# Side-chain replacements in a nanobody against a MoaD/ThiS family protein

The target is a MoaD/ThiS family protein from Thermogladius calderae.

Target sequence: MRVRVFFVGEAASIFGRRFVDVEFDEEEVELRRLVEKLREFESYRRLEERLNLVWFLVGDLQAAPTTRLRDGDVVTVMPPLYEGG

Starting nanobody, numbered sequentially along the chain: QVQLVESGGGLVQAGGSLRLSCAASGSISSDYRMGWYRQAPGKERELVAAIYSSGIINYADSVKGRFTISRDNAKNTVYLQMNSLKPEDTAVYYCNFRPFVWEPGALGTDDYWGKGTPVTVSS

All structures and binding outcomes here are computed predictions, and none comes from an assay.

## I56L + R98W + F100H

The mutant I56L + R98W + F100H scores far below the starting design, which remains the running best. In the starting CDR3, Arg98 forms a salt bridge with target Glu49, and Phe100 rests against target Arg39 and Glu48. Ile56 in CDR2 also meets that arginine. The mutant cannot be placed reliably, but removing a positive charge beside these glutamates is a plausible cost.

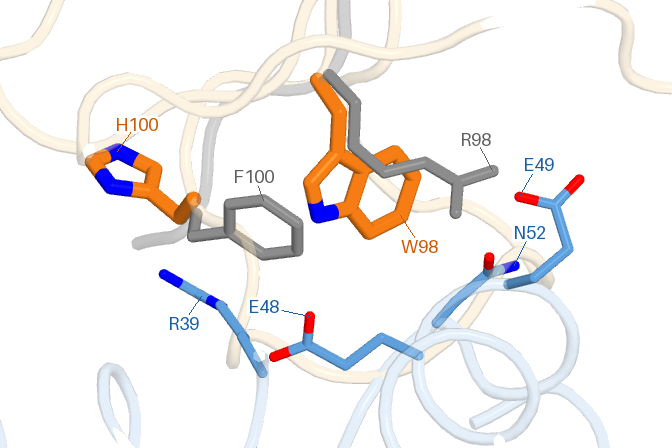
R98W + F100H overlaid on the earlier pose near target Arg39, Glu48 and Glu49, with old side chains gray, new ones orange and target residues blue. Here and below, any dashes link polar atoms that lie close in one sampled model; a bond that most other predictions lack is treated as absent in the text.

## N58K + G105W + T109N

N58K + G105W + T109N is predicted to destabilize the complex greatly. No dependable model emerges, so the clues lie in the old contacts. Binder Gly105 makes backbone hydrogen bonds with target Phe56 and Ala63, a close approach that tryptophan may obstruct. Binder Asn58 hydrogen-bonds to target Arg45, which could repel a lysine.

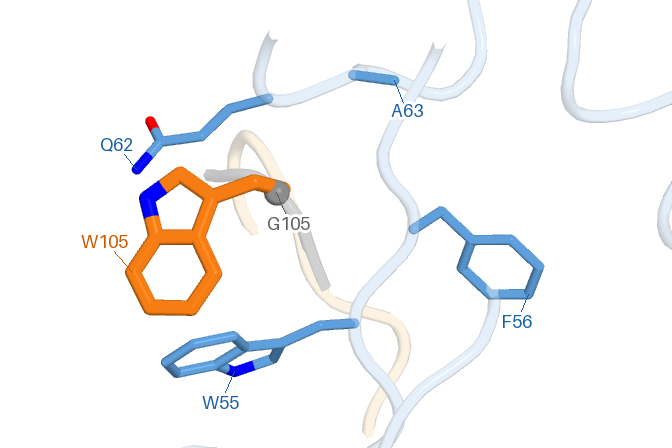
G105W beside target Trp55, Phe56, Gln62 and Ala63.

## I56L + A106V + L107E

A weaker binder is expected from I56L + A106V + L107E. Leu56 preserves the contact with target Arg39, but Val106 only grazes target Leu53, whereas alanine lies against both Leu53 and Trp55. The backbone bonds from binder positions 105 and 107 to target Phe56 and Val54 disappear. A charged glutamate in this hydrophobic region may be displacing the loop.

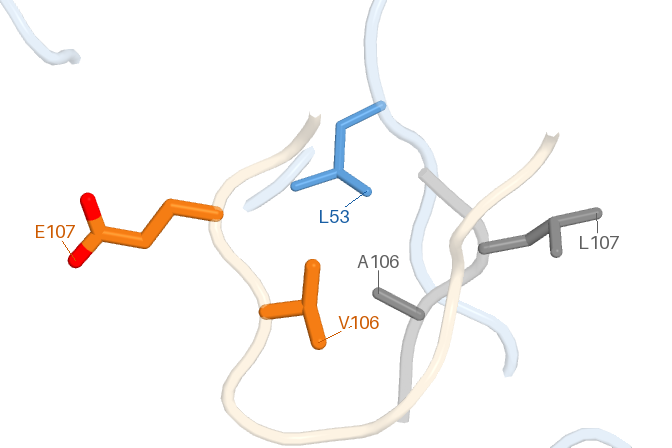
A106V + L107E near target Leu53, with the old binder overlaid on the new pose.

## F100R + W102L + L107E

F100R + W102L + L107E scores far below the running best, and its binding geometry is uncertain. The original Trp102 covers a hydrophobic patch of target Leu31, Val35, Phe56 and Pro65, which leucine may be too small to span. Arginine at binder position 100 would also bring a like charge toward target Arg39.

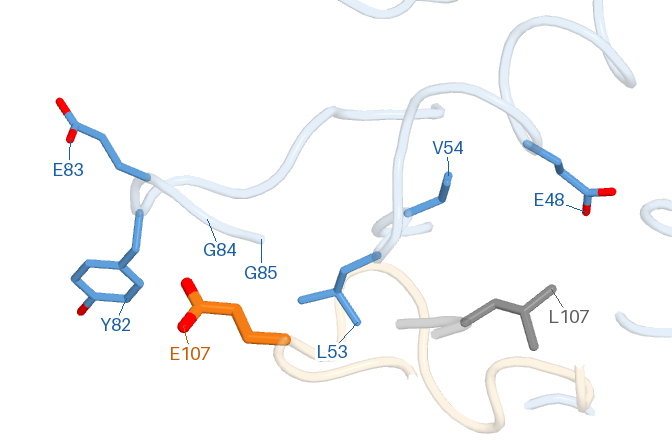
L107E superimposed on the earlier pose, near target Glu48, Leu53 and Val54.

## F100W + W102F + A106T

With F100W + W102F + A106T, the nanobody is expected to be a much weaker binder. There is no trustworthy structure to explain why. The replacements enlarge the ring beside target Arg39, shrink the one on the hydrophobic patch and add a hydroxyl near target Leu53 and Trp55, and any of these could spoil the fit.

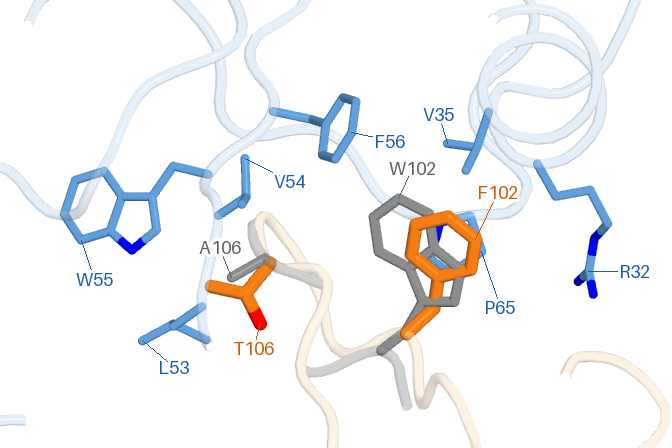
W102F + A106T with target Val35, Leu53, Trp55, Phe56 and Pro65.

## I56V + N58D + T109F

I56V + N58D + T109F is predicted to stabilize the complex and becomes the running best. In CDR2, Asp58 turns a hydrogen bond with target Arg45 into a salt bridge, despite the nearby target Glu42, and position 56 shifts its contact from target Arg39 to Arg45. Phe109 stays against target Asn52 but lacks threonine's backbone bond. Charge pairing is an attractive explanation, although the three effects cannot be separated.

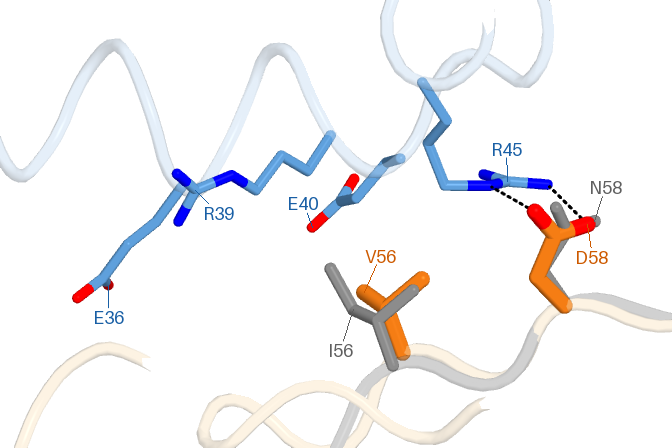
I56V + N58D facing target Glu36, Arg39, Glu40 and Arg45.

## R98Y + W102Y + F109Y

R98Y + W102Y + F109Y scores far below the new running best and yields no reliable placement. Tyrosine cannot reproduce the salt bridge from binder Arg98 to target Glu49. At position 102, it offers the hydrophobic patch a smaller ring with a polar tip, probably a poorer match than tryptophan.

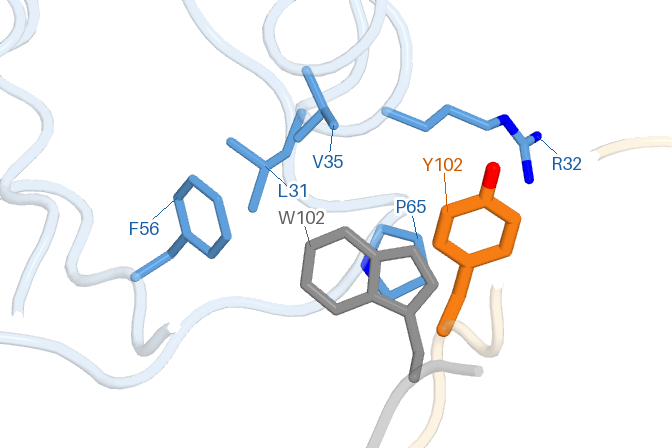
W102Y overlaid on the earlier pose, among target Leu31, Val35, Phe56 and Pro65.

## D58N + F100Y + L107F

The prediction for D58N + F100Y + L107F is a strongly destabilized complex. Yet Tyr100 adds a hydrogen bond to target Glu48, and Phe107 reaches target Val35 while keeping leucine's contacts. Asn58 gives up the salt bridge with target Arg45, which may contribute, but the contacts do not explain so large a drop.

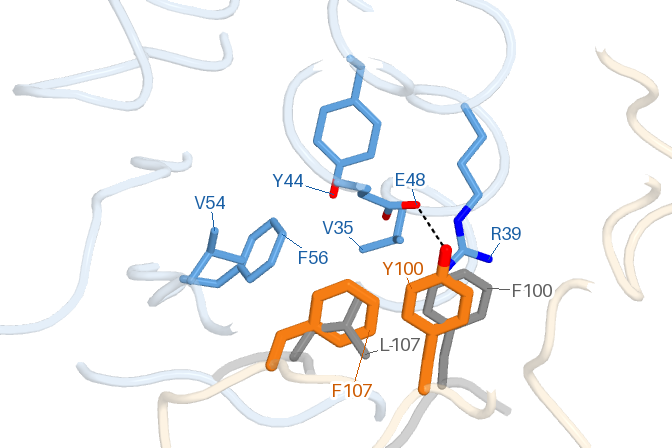
F100Y + L107F near target Val35, Arg39, Glu48 and Phe56.

## R33T + P104A + F109V

R33T + P104A + F109V is expected to be a far weaker binder. Ala104 and Val109 gain backbone hydrogen bonds to target Gln62 and Asn52, respectively. However, Thr33 in CDR1 loses arginine's salt bridge with target Glu49, and binder Arg98 loses its bridge as well. Leaving that glutamate without these partners probably outweighs the gains.

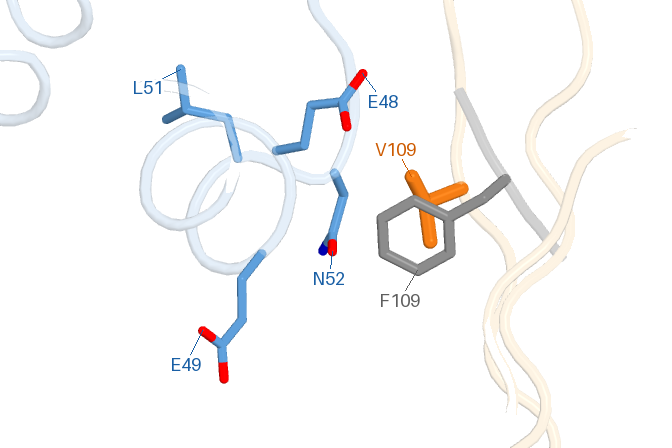
F109V beside target Glu48, Glu49, Leu51 and Asn52.

## Y52N + F100V + L107F

Y52N + F100V + L107F scores far below the running best. Binder Tyr52 lies against target Arg39 and Arg45, whereas asparagine makes no lasting contact, and Val100 only brushes that Arg39. Aromatic faces suit the flat ends of arginines, so losing both rings may matter. Phe107 broadens its contacts, but binder Trp102 leaves target Leu31 and Phe56.

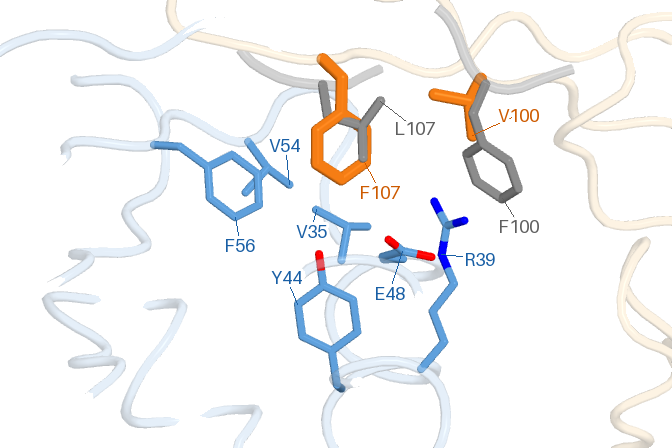
F100V + L107F with target Val35, Arg39, Val54 and Phe56.

## R98S + L107Y

R98S + L107Y is predicted to destabilize the complex severely. Without a credible bound model, the reasons are tentative. Serine removes a charged partner of target Glu49, and tyrosine may be too bulky for the place leucine occupies beside target Phe56.

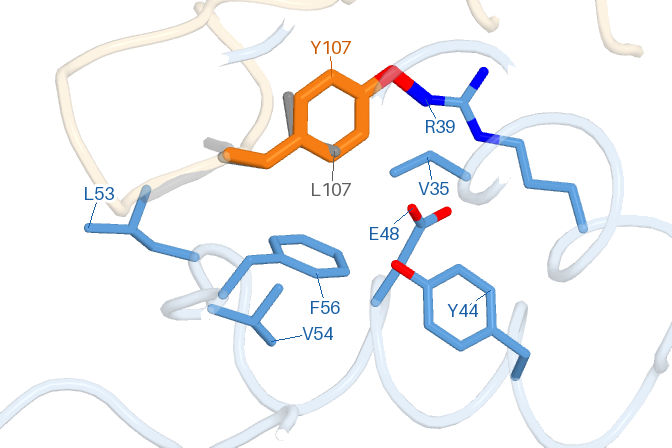
L107Y near target Val35, Val54 and Phe56.

## F100L + L107F

A much weaker binder is predicted for F100L + L107F. Leu100 still meets target Arg39, and Phe107 keeps the backbone bond to target Val54. The losses lie elsewhere: binder Asp31 gives up its salt bridge with target Arg39, and binder Trp102 and Gly105 disengage from target Phe56. Replacements can apparently preserve their own contacts while unsettling others.

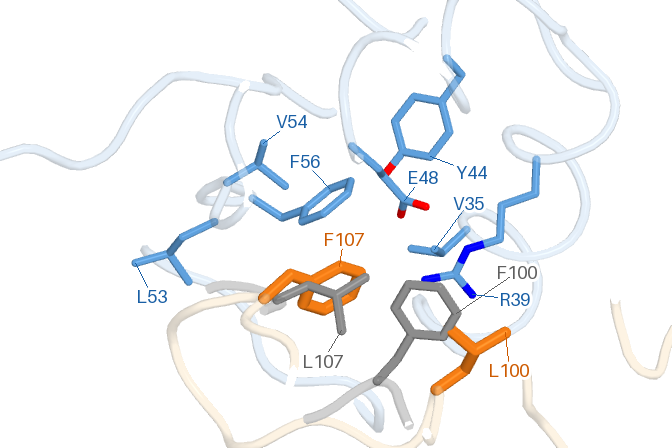
F100L + L107F beside target Arg39, Val54 and Phe56.

## D31Q + Y52D + A106M

D31Q + Y52D + A106M scores far below the running best, with no convincing bound arrangement. Target Arg39 stands to lose both its salt bridge to binder Asp31 and the ring of binder Tyr52. Methionine might also crowd target Leu53 and Trp55, where alanine fits.

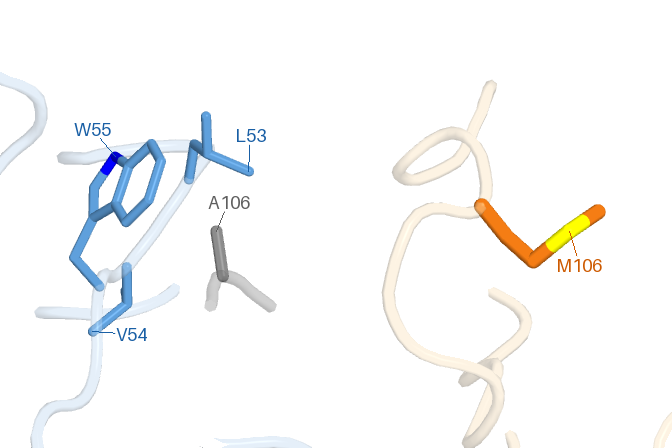
A106M placed on the earlier pose, near target Leu53, Val54 and Trp55.

## W102F + L107W + F109L

W102F + L107W + F109L is expected to be a far weaker binder. Trp107 takes over much of the patch that Trp102 covers in the running best, while Phe102 slides toward target Ala63 and Ala64. Leu109 restores a backbone bond to target Asn52, but binder Gly105 loses its bond to target Ala63. This suggests that a large ring at 107 competes with position 102 for space.

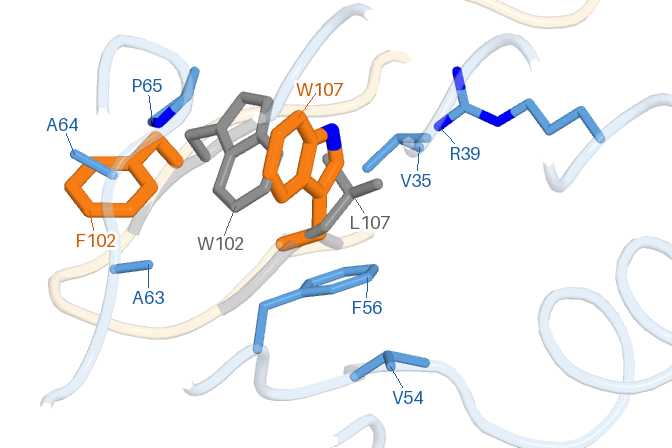
W102F + L107W among target Val35, Phe56, Ala63 and Pro65.

## I57P + P99A

I57P + P99A scores above the running best, and both replacements are carried forward. Before and after, position 57 only skims target Arg45, and position 99 has no persistent target contact. Elsewhere, Lys64 in the binder framework gains a salt bridge with target Glu42, while binder Leu107 leaves target Phe56. Because proline restricts the backbone, the benefit may come from altered loop shape.

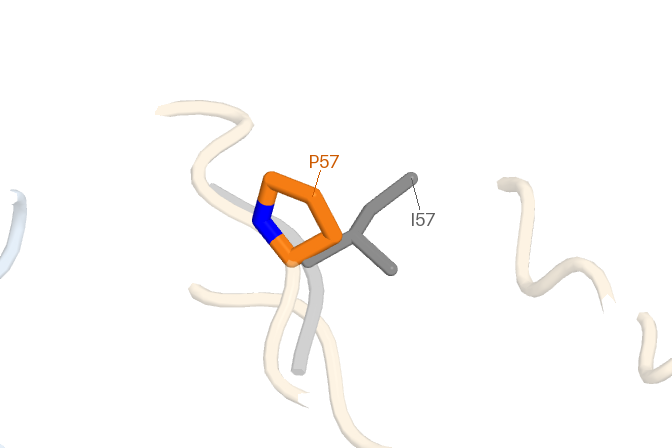
I57P, with no target residue near enough to draw.

## Y52A + F109S

Y52A + F109S is predicted to destabilize the complex relative to the updated running best. Ser109 trades phenylalanine's packing against target Asn52 for hydrogen bonds to its backbone. Ala52 loses tyrosine's contacts with target Arg39 and Arg45, and binder Phe100 also leaves that Arg39. Uncovering these arginines again seems costly.

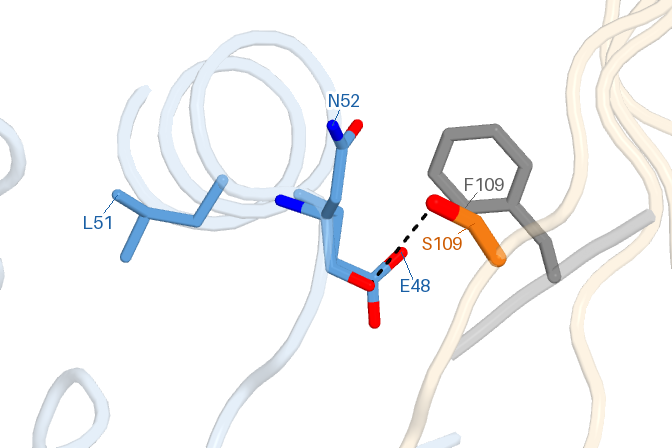
F109S next to target Glu48, Leu51 and Asn52.

## A106V + G108L

A106V + G108L scores about level with the running best and is not adopted. Val106 keeps alanine's contacts with target Leu53 and Trp55, and Leu108 settles against that Leu53, which glycine hardly reaches. The extra hydrophobic contact may be offset by the loss of the salt bridge between binder Arg98 and target Glu49.

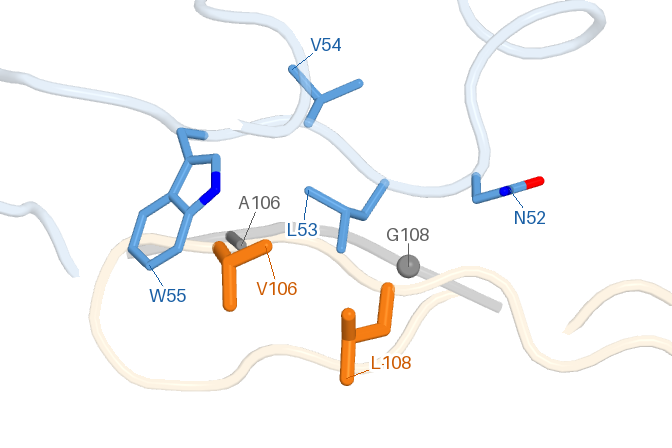
A106V + G108L along target Asn52, Leu53, Val54 and Trp55.

## V101P + A106V + G108L

V101P + A106V + G108L is expected to be a stronger binder and becomes the running best. Val106 and Leu108 sit as in the preceding mutant, so V101P makes the difference in this background. Neither valine nor proline holds a target contact there, suggesting that proline favors the bound shape of CDR3. Binder Ser54 now meets target Glu36, and binder Leu107 returns to target Phe56.

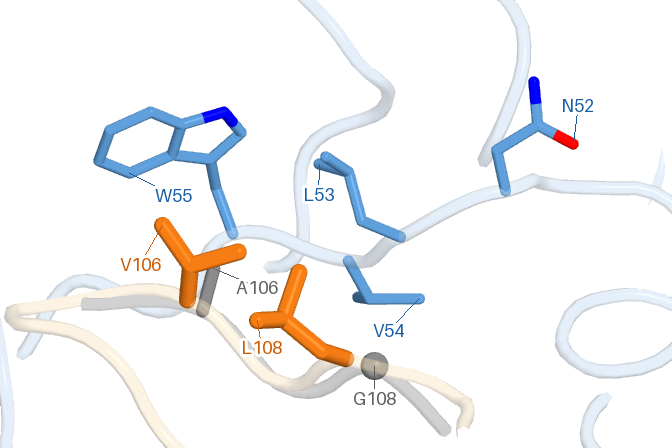
A106V + G108L in this mutant, beside target Asn52, Leu53, Val54 and Trp55.

## The final design and what the target favors

The overall best carries I56V + I57P + N58D + P99A + V101P + A106V + G108L + T109F. It scores far above the start, and its interface is modelled with confidence.

Final sequence: QVQLVESGGGLVQAGGSLRLSCAASGSISSDYRMGWYRQAPGKERELVAAIYSSGVPDYADSVKGRFTISRDNAKNTVYLQMNSLKPEDTAVYYCNFRAFPWEPGVLLFDDYWGKGTPVTVSS

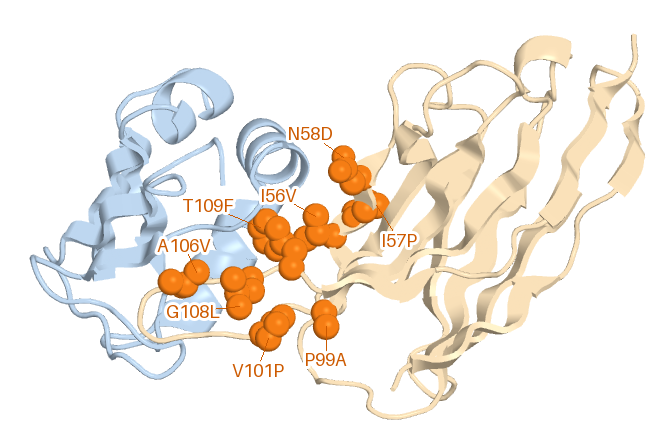
The final complex, with the target pale blue, the binder pale orange and side chains that differ from the start as orange spheres.

Against the charged face of the target's helices, the predictions favor complementary charges and aromatic rings. Binder Asp31 pairs with target Arg39, binder Arg33 with target Glu49, binder Asp58 with target Arg45 and Arg46, and binder Lys64 with target Glu42. Binder Tyr52 and Phe100 lie against target Arg39, while binder Arg98 bonds to the backbone of target Glu48.

Around the target's strand, they favor a largely hydrophobic CDR3. Trp102 covers the nonpolar patch, Gly105 and Leu107 supply backbone hydrogen bonds, and Val106, Leu108 and Phe109 gather around target Leu53. Pro101, and the pair Pro57 and Ala99, appear to help through loop shape.

The predictions argue against smaller side chains at binder positions 52 and 102, aromatic or acidic ones at 107, replacing Phe100, and removing the arginines at 33 and 98. These warnings all come from combined replacements, so the cost of each alone remains uncertain.